Substitutions in a minibinder against a DUF2785 protein

The target was a DUF2785 domain-containing protein from Betaproteobacteria, possibly just one domain of it: MQLDIFEHSRDVVLRNAVIDALRERDTGACAQALAALTAEYGADPLLSAFSFLCGKLHSPIPRPIAREVAIAILQELDDAVAPAAHAAFGKEAQAWISPCYTELAASIADYPFDSSHESLHAAPLLLRAGHWMDASACIEAIASWRRQPAPLAWMIEARCRMAGFDAIMPLLAELAWMAPQRAQVLAPRLELPALDWLVRDFDAEFEGEGTPQDFSWFPAWVLIADSRLGECLRLSQAGANTRSEYCARVVLGLLLFERQGRHAELVEGRRKLRELHSALFARYMQGR

The starting binder had 94 residues: SDELTEEELEELAEYLEEAYEKYAEDNDDATALEAFEYLYFMFLLMPDDPILGSIDSFVKALKIAIENDPDFKLSKEELDEFAEFRGVDFLEDN

Modelled complex:
């Protein structure tokens, strides 16, 4: 954007001075710029957001931190700081609030994962901060992370940002089997066009019970819709031991042995698929 | 209650021994991974209870097959590698 140094309105100049000082996290410059804006434009709609954010520049998070204090800080970050940053910075707000989450993550780094209060862990804070590798390492330290819905969902997000669609599909399948509602909520948040298309196709075409549990069948659906994902989804680990997991694994076997011409095994596999889910069987057979 | 009985595991082991014998005759150059993929697929095709379809049951039945059948040419080490690949804790031996 090219600046016209001769034609900026005075309120825009003073707002930009506050924004620039906030970006630099310069407490002195923030106080000075905020005072100047307040003096000339005391009714400016951004003054409350600017004043609040300037106050946060010099509010360090204690170490060690009491659990109640950590909960309060996290709630303030989510409910007050993030909205104020969006008001001040628009689309660039996330970059400004990232250090706030990083600081809290550092203060609670010793907190173990607690499924009764999932958000109070370093990993989701590091994800909000955009520190994907650090979040991944933090998640890996959780015992049996791949067998628990929240750490698994966190790892899907981290790996999505680092490596994309193929890296996360085995884990998303595991989550869909383990906690289908959580997987269904997570999928659009990954912002992957190929996945978004698959979810829309599933929502439009899948003949299920009409319950949130339907999403547990999504991995089998995906394999039938796009057999090229077979190599990717073979990397999914066992864990749920549900009919929907078994269905997807029968489809994986069918796709593998179709290429090898194993006719007798295909007849039996197709019969098993029909037994597990007749509508998925019908869709599988459409291309045969 | 939600675990296979010893008799059910022995039935599974016999089924997998028979499947392996048929597979091995036709696929003498198959890798251990390829053989386990085939056996796992055949395991999933059994007409019974979804509990029988769990990979834990598959691994337990194959341990029995390896111990009982000297002609079963897949090794316990190779089964451990496959189980780890599929996320199964192979160390729960009793």
């Amino acid at each position: 954007m090219q600046l016209d140094i001769f034609e900026h309105s005075r309120d825009v100049v003073l707002r930009n001075a506050v924004i620039d000082a906030l970006r630099e996290r310069d407490t002195g410059a923030c106080a000075q710029a905020l005072a100047a804006l307040t003096a000339e434009y005391g009714a400016d709609p951004l003054l409350s957001a600017f004043s609040f954010l300037c106050g946060k520049l010099h509010s360090p998070i204690p170490r060690p931190i009491a659990r109640e204090v950590a909960i309060a800080i996290l709630q303030e970050l989510d409910d007050a700081v993030a909205p104020a940053a969006h008001a001040a910075f628009g689309k660039e707000a996330q970059a400004w609030i990232s250090p706030c989450y990083t600081e809290l993550a550092a203060s609670i780094a010793d907190y173990p994962f607690d499924s009764s209060h999932e958000s109070l862990h370093a990993a989701p804070l590091l994800l909000r901060a955009g520190h994907w590798m650090d979040a991944s390492a933090c998640i890996e330290a959780i015992a049996s992370w791949r067998r628990q819905p929240a750490p698994l969902a966190w790892m899907i997000e981290a790996r999505c940002r680092m490596a994309g669609f193929d890296a996360i599909m085995p884990l998303l399948a595991e989550l869909a089997w383990m906690a289908p509602q959580r997987a269904q909520v997570l999928a659009p948040r990954l912002e992957l066009p190929a996945l978004d298309w698959l979810v829309r196709d599933f929502d439009a075409e899948f003949e299920g019970e009409g319950t949130p549990q339907d999403f547990s069948w999504f991995p089998a659906w995906v394999l039938i819709a796009d057999s090229r994902l077979g190599e990717c989804l073979r990397l999914s680990q066992a864990g749920a031991n549900t009919r929907s997991e078994y269905c997807a694994r029968v489809v994986l076997g069918l796709l593998l042995f179709e290429r090898q011409g194993r006719h007798a095994e295909l007849v039996e596999g197709r019969r098993k698929l029909r037994e597990l889910h007749s509508a998925l069987f019908a869709r599988y057979m459409q291309g045969r | 209650s939600d675990e296979l009985t010893e008799e059910e595991l022995e039935e599974l082991a016999e089924y997998l021994e028979e499947a392996y014998e048929k597979y091995a005759e036709d696929n003498d150059d198959a890798t251990a991974l390829e053989a386990f993929e085939y056996l796992y697929f055949m395991f999933l095709l059994m007409p019974d209870d979804p509990i029988l379809g769990s990979i834990d049951s598959f691994v337990k039945a194959l341990k029995i097959a390896i111990e009982n059948d000297p002609d079963f040419k897949l090794s316990k080490e190779e089964l451990d590698e496959f189980a780890e690949f599929r996320g199964v804790d192979f160390l729960e031996d009793n």

The site was mostly helical. The binder's second helix lay across target Val250, Gly253, Leu254 and Phe257, a nonpolar patch bordered by Arg249, Arg262, Glu265 and Lys272. Other parts of the binder reached target Tyr246 and the loop around Ala238. Nothing here was made or assayed, so all structures and binding effects are predictions. Each design was compared with its parent, the best sequence up to that point.

The first substitution, L45Y, replaced a leucine in binder helix 2 that rested against target Glu268, Gly269 and Lys272. The design ranked far worse and was dropped. It could not be placed on the target reliably, so its contacts are unknown, though a large ring tipped with a hydroxyl may be hard to bury here.

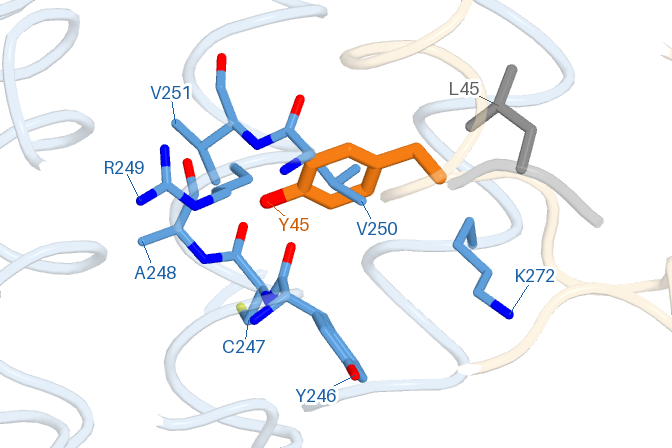
L45Y laid onto the parent's pose near target Arg249, Val250 and Lys272, with the old side chain gray, the new one orange and target residues blue. Here and below, any dashes link polar atoms that lie close in one sampled model; the discussion ignores those that don't recur across predictions.

G53F changed a binder loop glycine that grazed target Tyr246. The ranking hardly moved, and glycine stayed. Phenylalanine made a backbone hydrogen bond to Tyr246, but its ring found no evident packing.

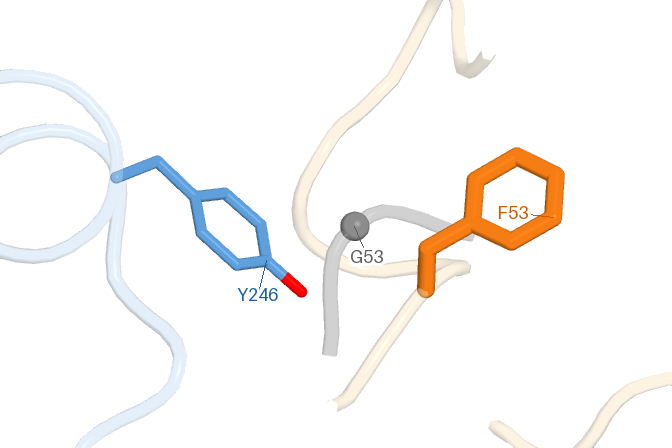
G53F beside target Tyr246.

In binder helix 4, R86M replaced an arginine that shared a backbone hydrogen bond with target Ala238 and sat near target Arg249. Computed binding went up, and this design became the parent. Methionine preserved the bond and leaned against Ala238. Removing a positive charge from beside another probably helped, as may the fit of the flexible side chain.

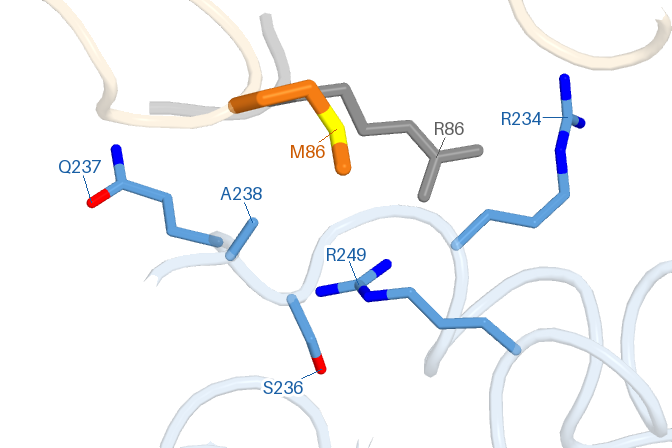
R86M with target Ala238, Arg249 and their neighbors.

D48E lengthened a binder loop aspartate lying close to the like charge of target Glu275. The design ranked level with the parent and was not kept. Glutamate retained the negative charge and formed no lasting contact.

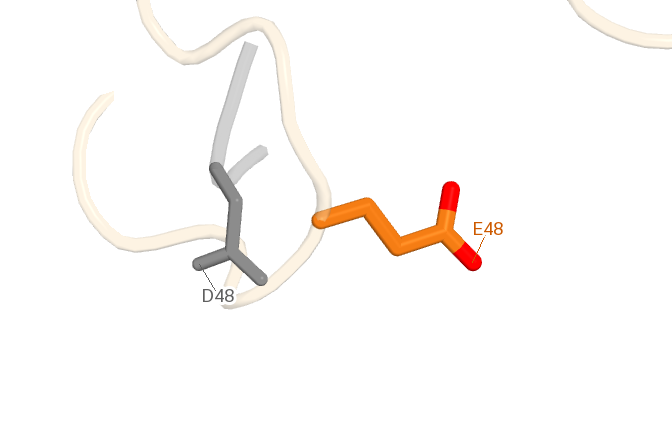
D48E with the old binder laid onto the new pose and no target residue near enough to draw.

F90D altered a loop phenylalanine near the binder's C-terminus that had no consistent partner on the target. Computed binding was essentially unchanged, so Phe90 remained. Aspartate found no partner either, which suggests that the position contributed little to the interface.

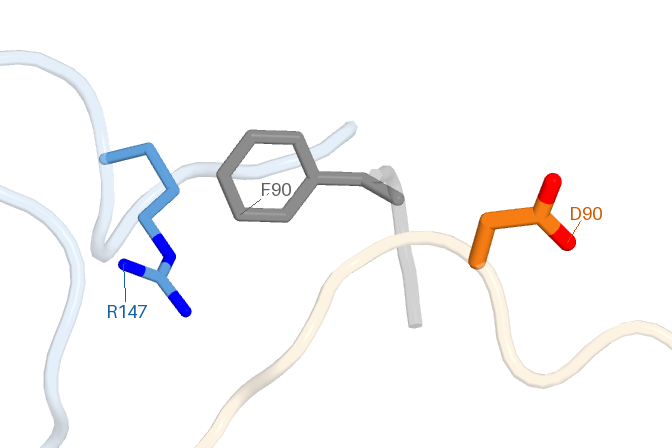
F90D and target Arg147.

Just after binder helix 2, P47M replaced a loop proline that brushed target Lys272. This design came out ahead in the prediction and was carried forward. Met47 made backbone hydrogen bonds to target Tyr246 and Lys272, while binder Pro50 settled against Thr242, Arg243 and Tyr246. Proline restricts the backbone and lacks an amide hydrogen, so its removal may have let the loop seat more closely.

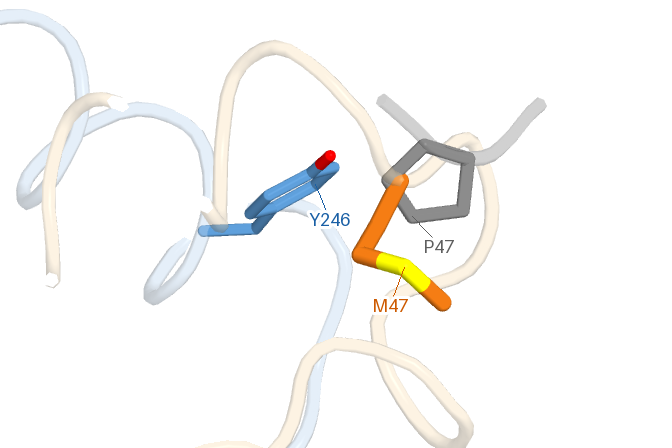
P47M next to target Tyr246.

Y38A shortened a tyrosine in binder helix 2 that lay against target Phe257, Arg262 and Glu265 and hydrogen-bonded to Glu265. The design ranked lower and was set aside. Alanine only skimmed target Leu256 and Phe257. Binder Met42 picked up Phe257, and binder Leu45 traded Lys272 for Glu265, but these shifts apparently could not replace the ring and its hydroxyl.

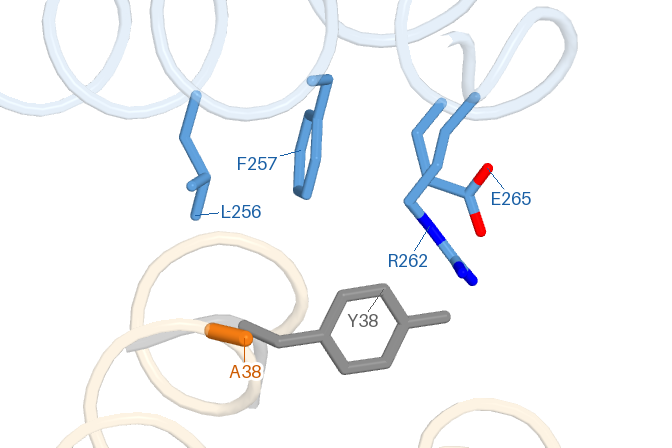
Y38A among target Leu256, Phe257, Arg262 and Glu265.

Y38R put arginine in place of the same tyrosine, with its contacts to Phe257, Arg262 and Glu265. Computed binding went down, and Tyr38 was retained. Arginine reached target Phe257 and formed a salt bridge with Glu265, but it also brought positive charge close to Arg262. A neutral, hydrogen-bonding ring seems better suited to a spot between opposite charges.

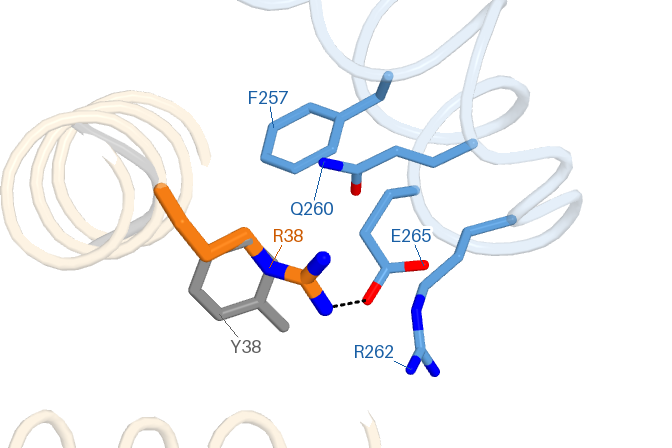
Y38R with target Phe257, Arg262 and Glu265.

M86L exchanged the binder methionine whose backbone bonded to target Ala238. It ranked worse, leaving methionine in place. The bond survived and binder Phe85 gained a backbone hydrogen bond to target Gln237, while binder Pro50 lost its packing against Tyr246. Both side chains are uncharged, so leucine's branched shape may have mattered, although the contacts do not settle the cause.

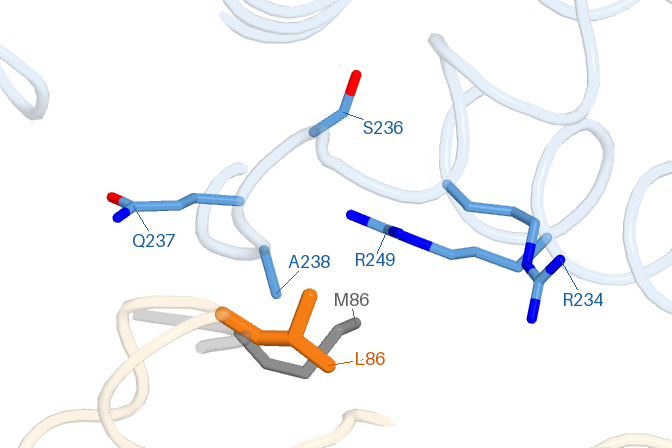
M86L near target Gln237, Ala238 and Arg249.

G53A added a methyl group to the binder loop glycine, which in this parent had no persistent target contact. The design ranked higher and became the new parent. Alanine nestled against target Tyr246, and binder Glu37 gained contact with target Leu256. A methyl may fill the small space beside Tyr246 and steady the loop. The larger phenylalanine had brought no such gain, though in an earlier parent.

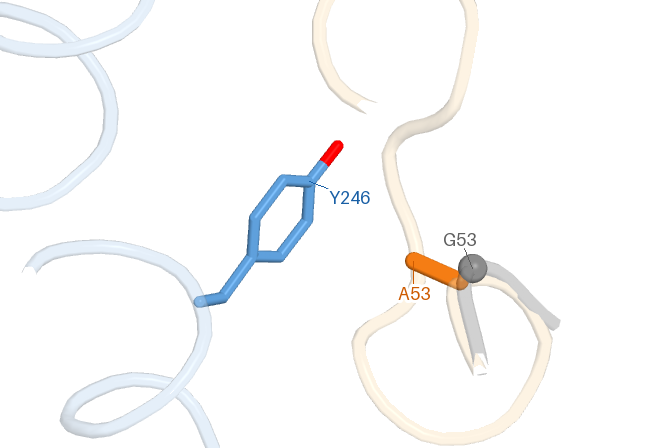
G53A beside target Tyr246.

M86F placed a ring where the binder methionine made its backbone bond to target Ala238. The result was a near tie, and Met86 stayed. Phenylalanine kept the bond and pressed against target Ala238 and Arg249, but binder Ile55 lost Ala238 and binder Phe85 lost Leu235. The gains and losses plausibly cancelled.

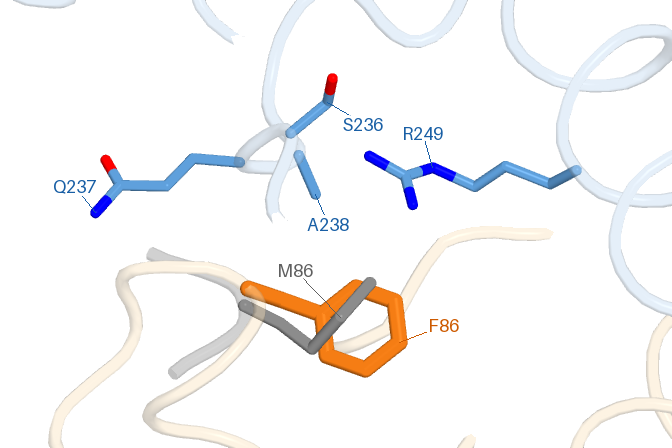
M86F with target Ala238 and Arg249.

L45F returned to the binder leucine resting on target Glu268, Gly269 and Lys272. Computed binding held steady, and the substitution was not adopted. The ring left Lys272 and extended over target Val250, Gly253, Leu254 and Phe257. Binder Phe41 gave up Leu254 for Leu252 and Leu256, and binder Met42 met Phe257. Since a ring could fit, tyrosine's hydroxyl is the likelier cause of its poor result, though the parents differed.

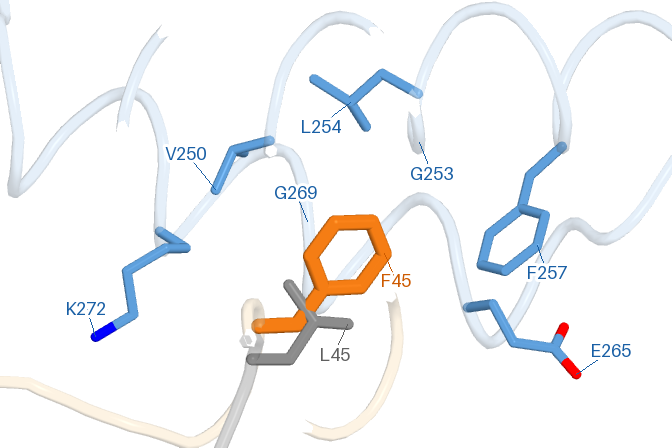
L45F among target Val250, Gly253, Leu254, Phe257, Gly269 and Lys272.

I55V trimmed an isoleucine in binder helix 3 that sat against target Ala238. The design ranked about the same, and isoleucine was kept. Valine made only glancing contact with Ala238, suggesting that this packing was worth little.

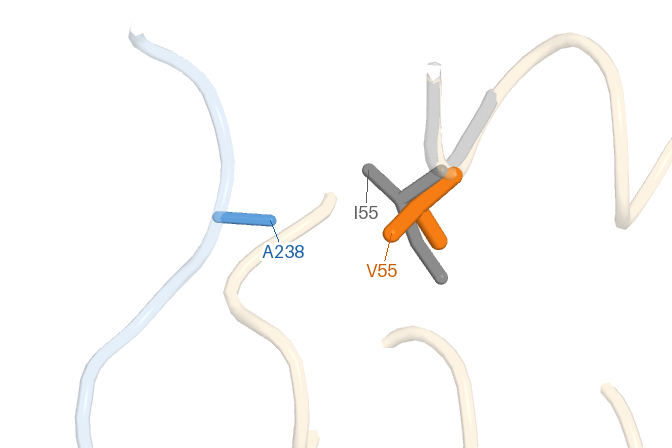
I55V and target Ala238.

L44T replaced a leucine in binder helix 2 that lay against target Tyr246 and Arg249 and made a backbone hydrogen bond to Tyr246. It came out far behind in the prediction and was discarded. Threonine kept both interactions with Tyr246 but lost Arg249. Binder Glu37, Tyr40 and Phe41 also lost their packing against Leu256, Arg249 and Leu254, respectively. Short, polar and less favorable in a helix, threonine probably loosened this whole face.

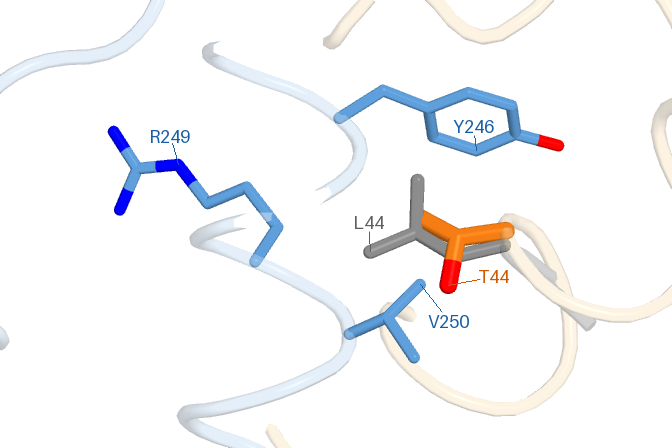
L44T with target Tyr246, Arg249 and Val250.

Y40F removed the hydroxyl from a tyrosine in binder helix 2 that leaned on target Arg249. The ranking was much the same, so Tyr40 remained. Phenylalanine made the same contact, implying that the hydroxyl added little.

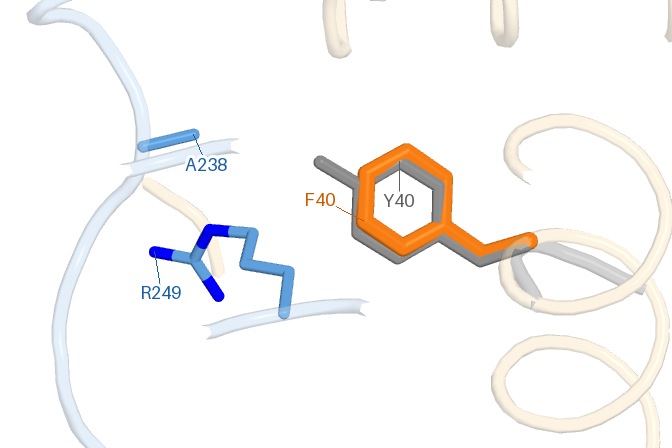
Y40F near target Ala238 and Arg249.

I55M gave a longer, unbranched side chain to the binder isoleucine touching target Ala238. Computed binding showed no real change, and the parent stood. Methionine, like valine, merely brushed Ala238, so the exact nonpolar shape seemed unimportant.

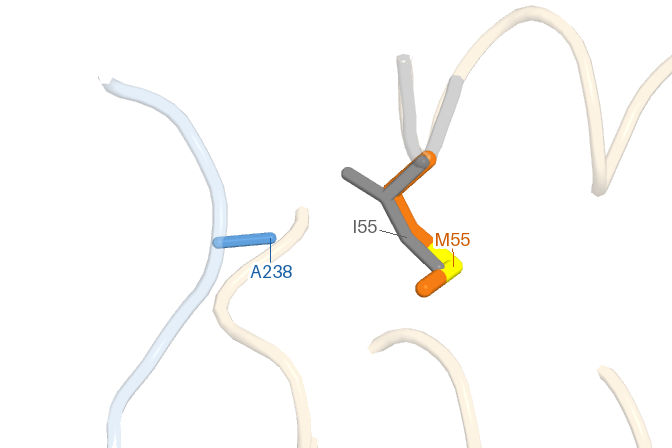
I55M and target Ala238.

E37M replaced a glutamate in binder helix 2 that formed a salt bridge with target Arg234 and touched Leu256. The design ranked alongside the parent and was not taken up. Methionine held neither contact. Binder Phe41 moved from Leu254 to Leu252 and Leu256, and binder Leu45 reached Phe257. That repacking may have offset the loss, or the salt bridge may have contributed little.

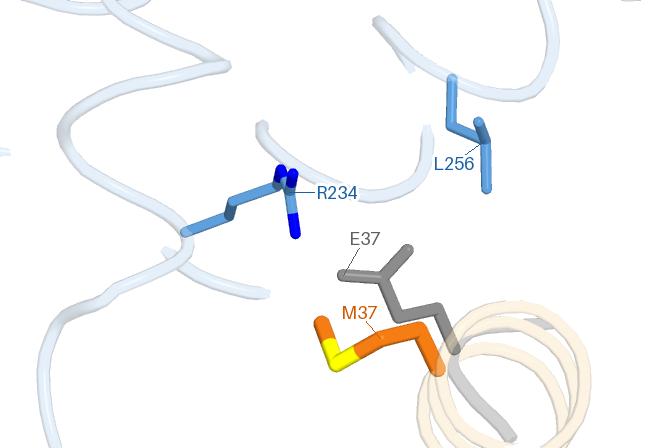
E37M with target Arg234 and Leu256.

The best design combined R86M, P47M and G53A. It ranked far better than the start, and its interface was predicted with confidence. Its sequence was: SDELTEEELEELAEYLEEAYEKYAEDNDDATALEAFEYLYFMFLLMMDDPILASIDSFVKALKIAIENDPDFKLSKEELDEFAEFMGVDFLEDN

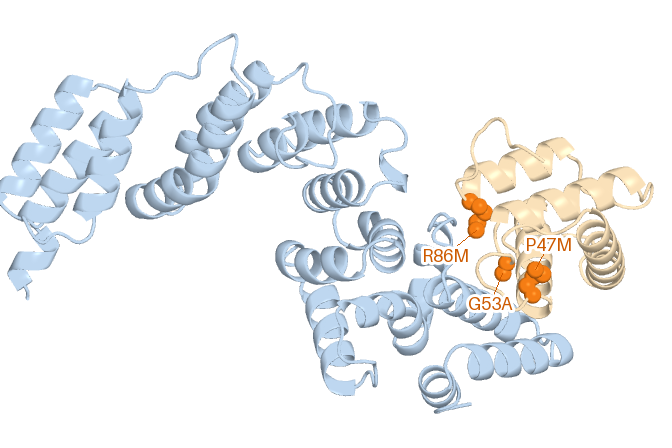
The final complex, with the target pale blue, the binder pale orange and the side chains that differ from the start as orange spheres.

For this target, the predictions favored an interface carried by binder helix 2. Position 44 did far better with leucine against target Tyr246 and Arg249 than with a short polar residue. Position 45 accepted leucine or phenylalanine, but tyrosine fared badly. Position 38 preferred tyrosine, spanning target Phe257, Arg262 and Glu265, to a small or positively charged side chain. Binder Phe41 covered the nonpolar patch, although it was never varied.

Around that core, the predictions favored methionine over proline at binder position 47 and a small alanine at 53 against target Tyr246. At 86, beside target Ala238 and Arg249, they favored methionine or phenylalanine, with positively charged arginine and branched leucine both ranking below methionine. Binder positions 37, 40, 48, 55 and 90 tolerated the substitutions tried without a predicted gain.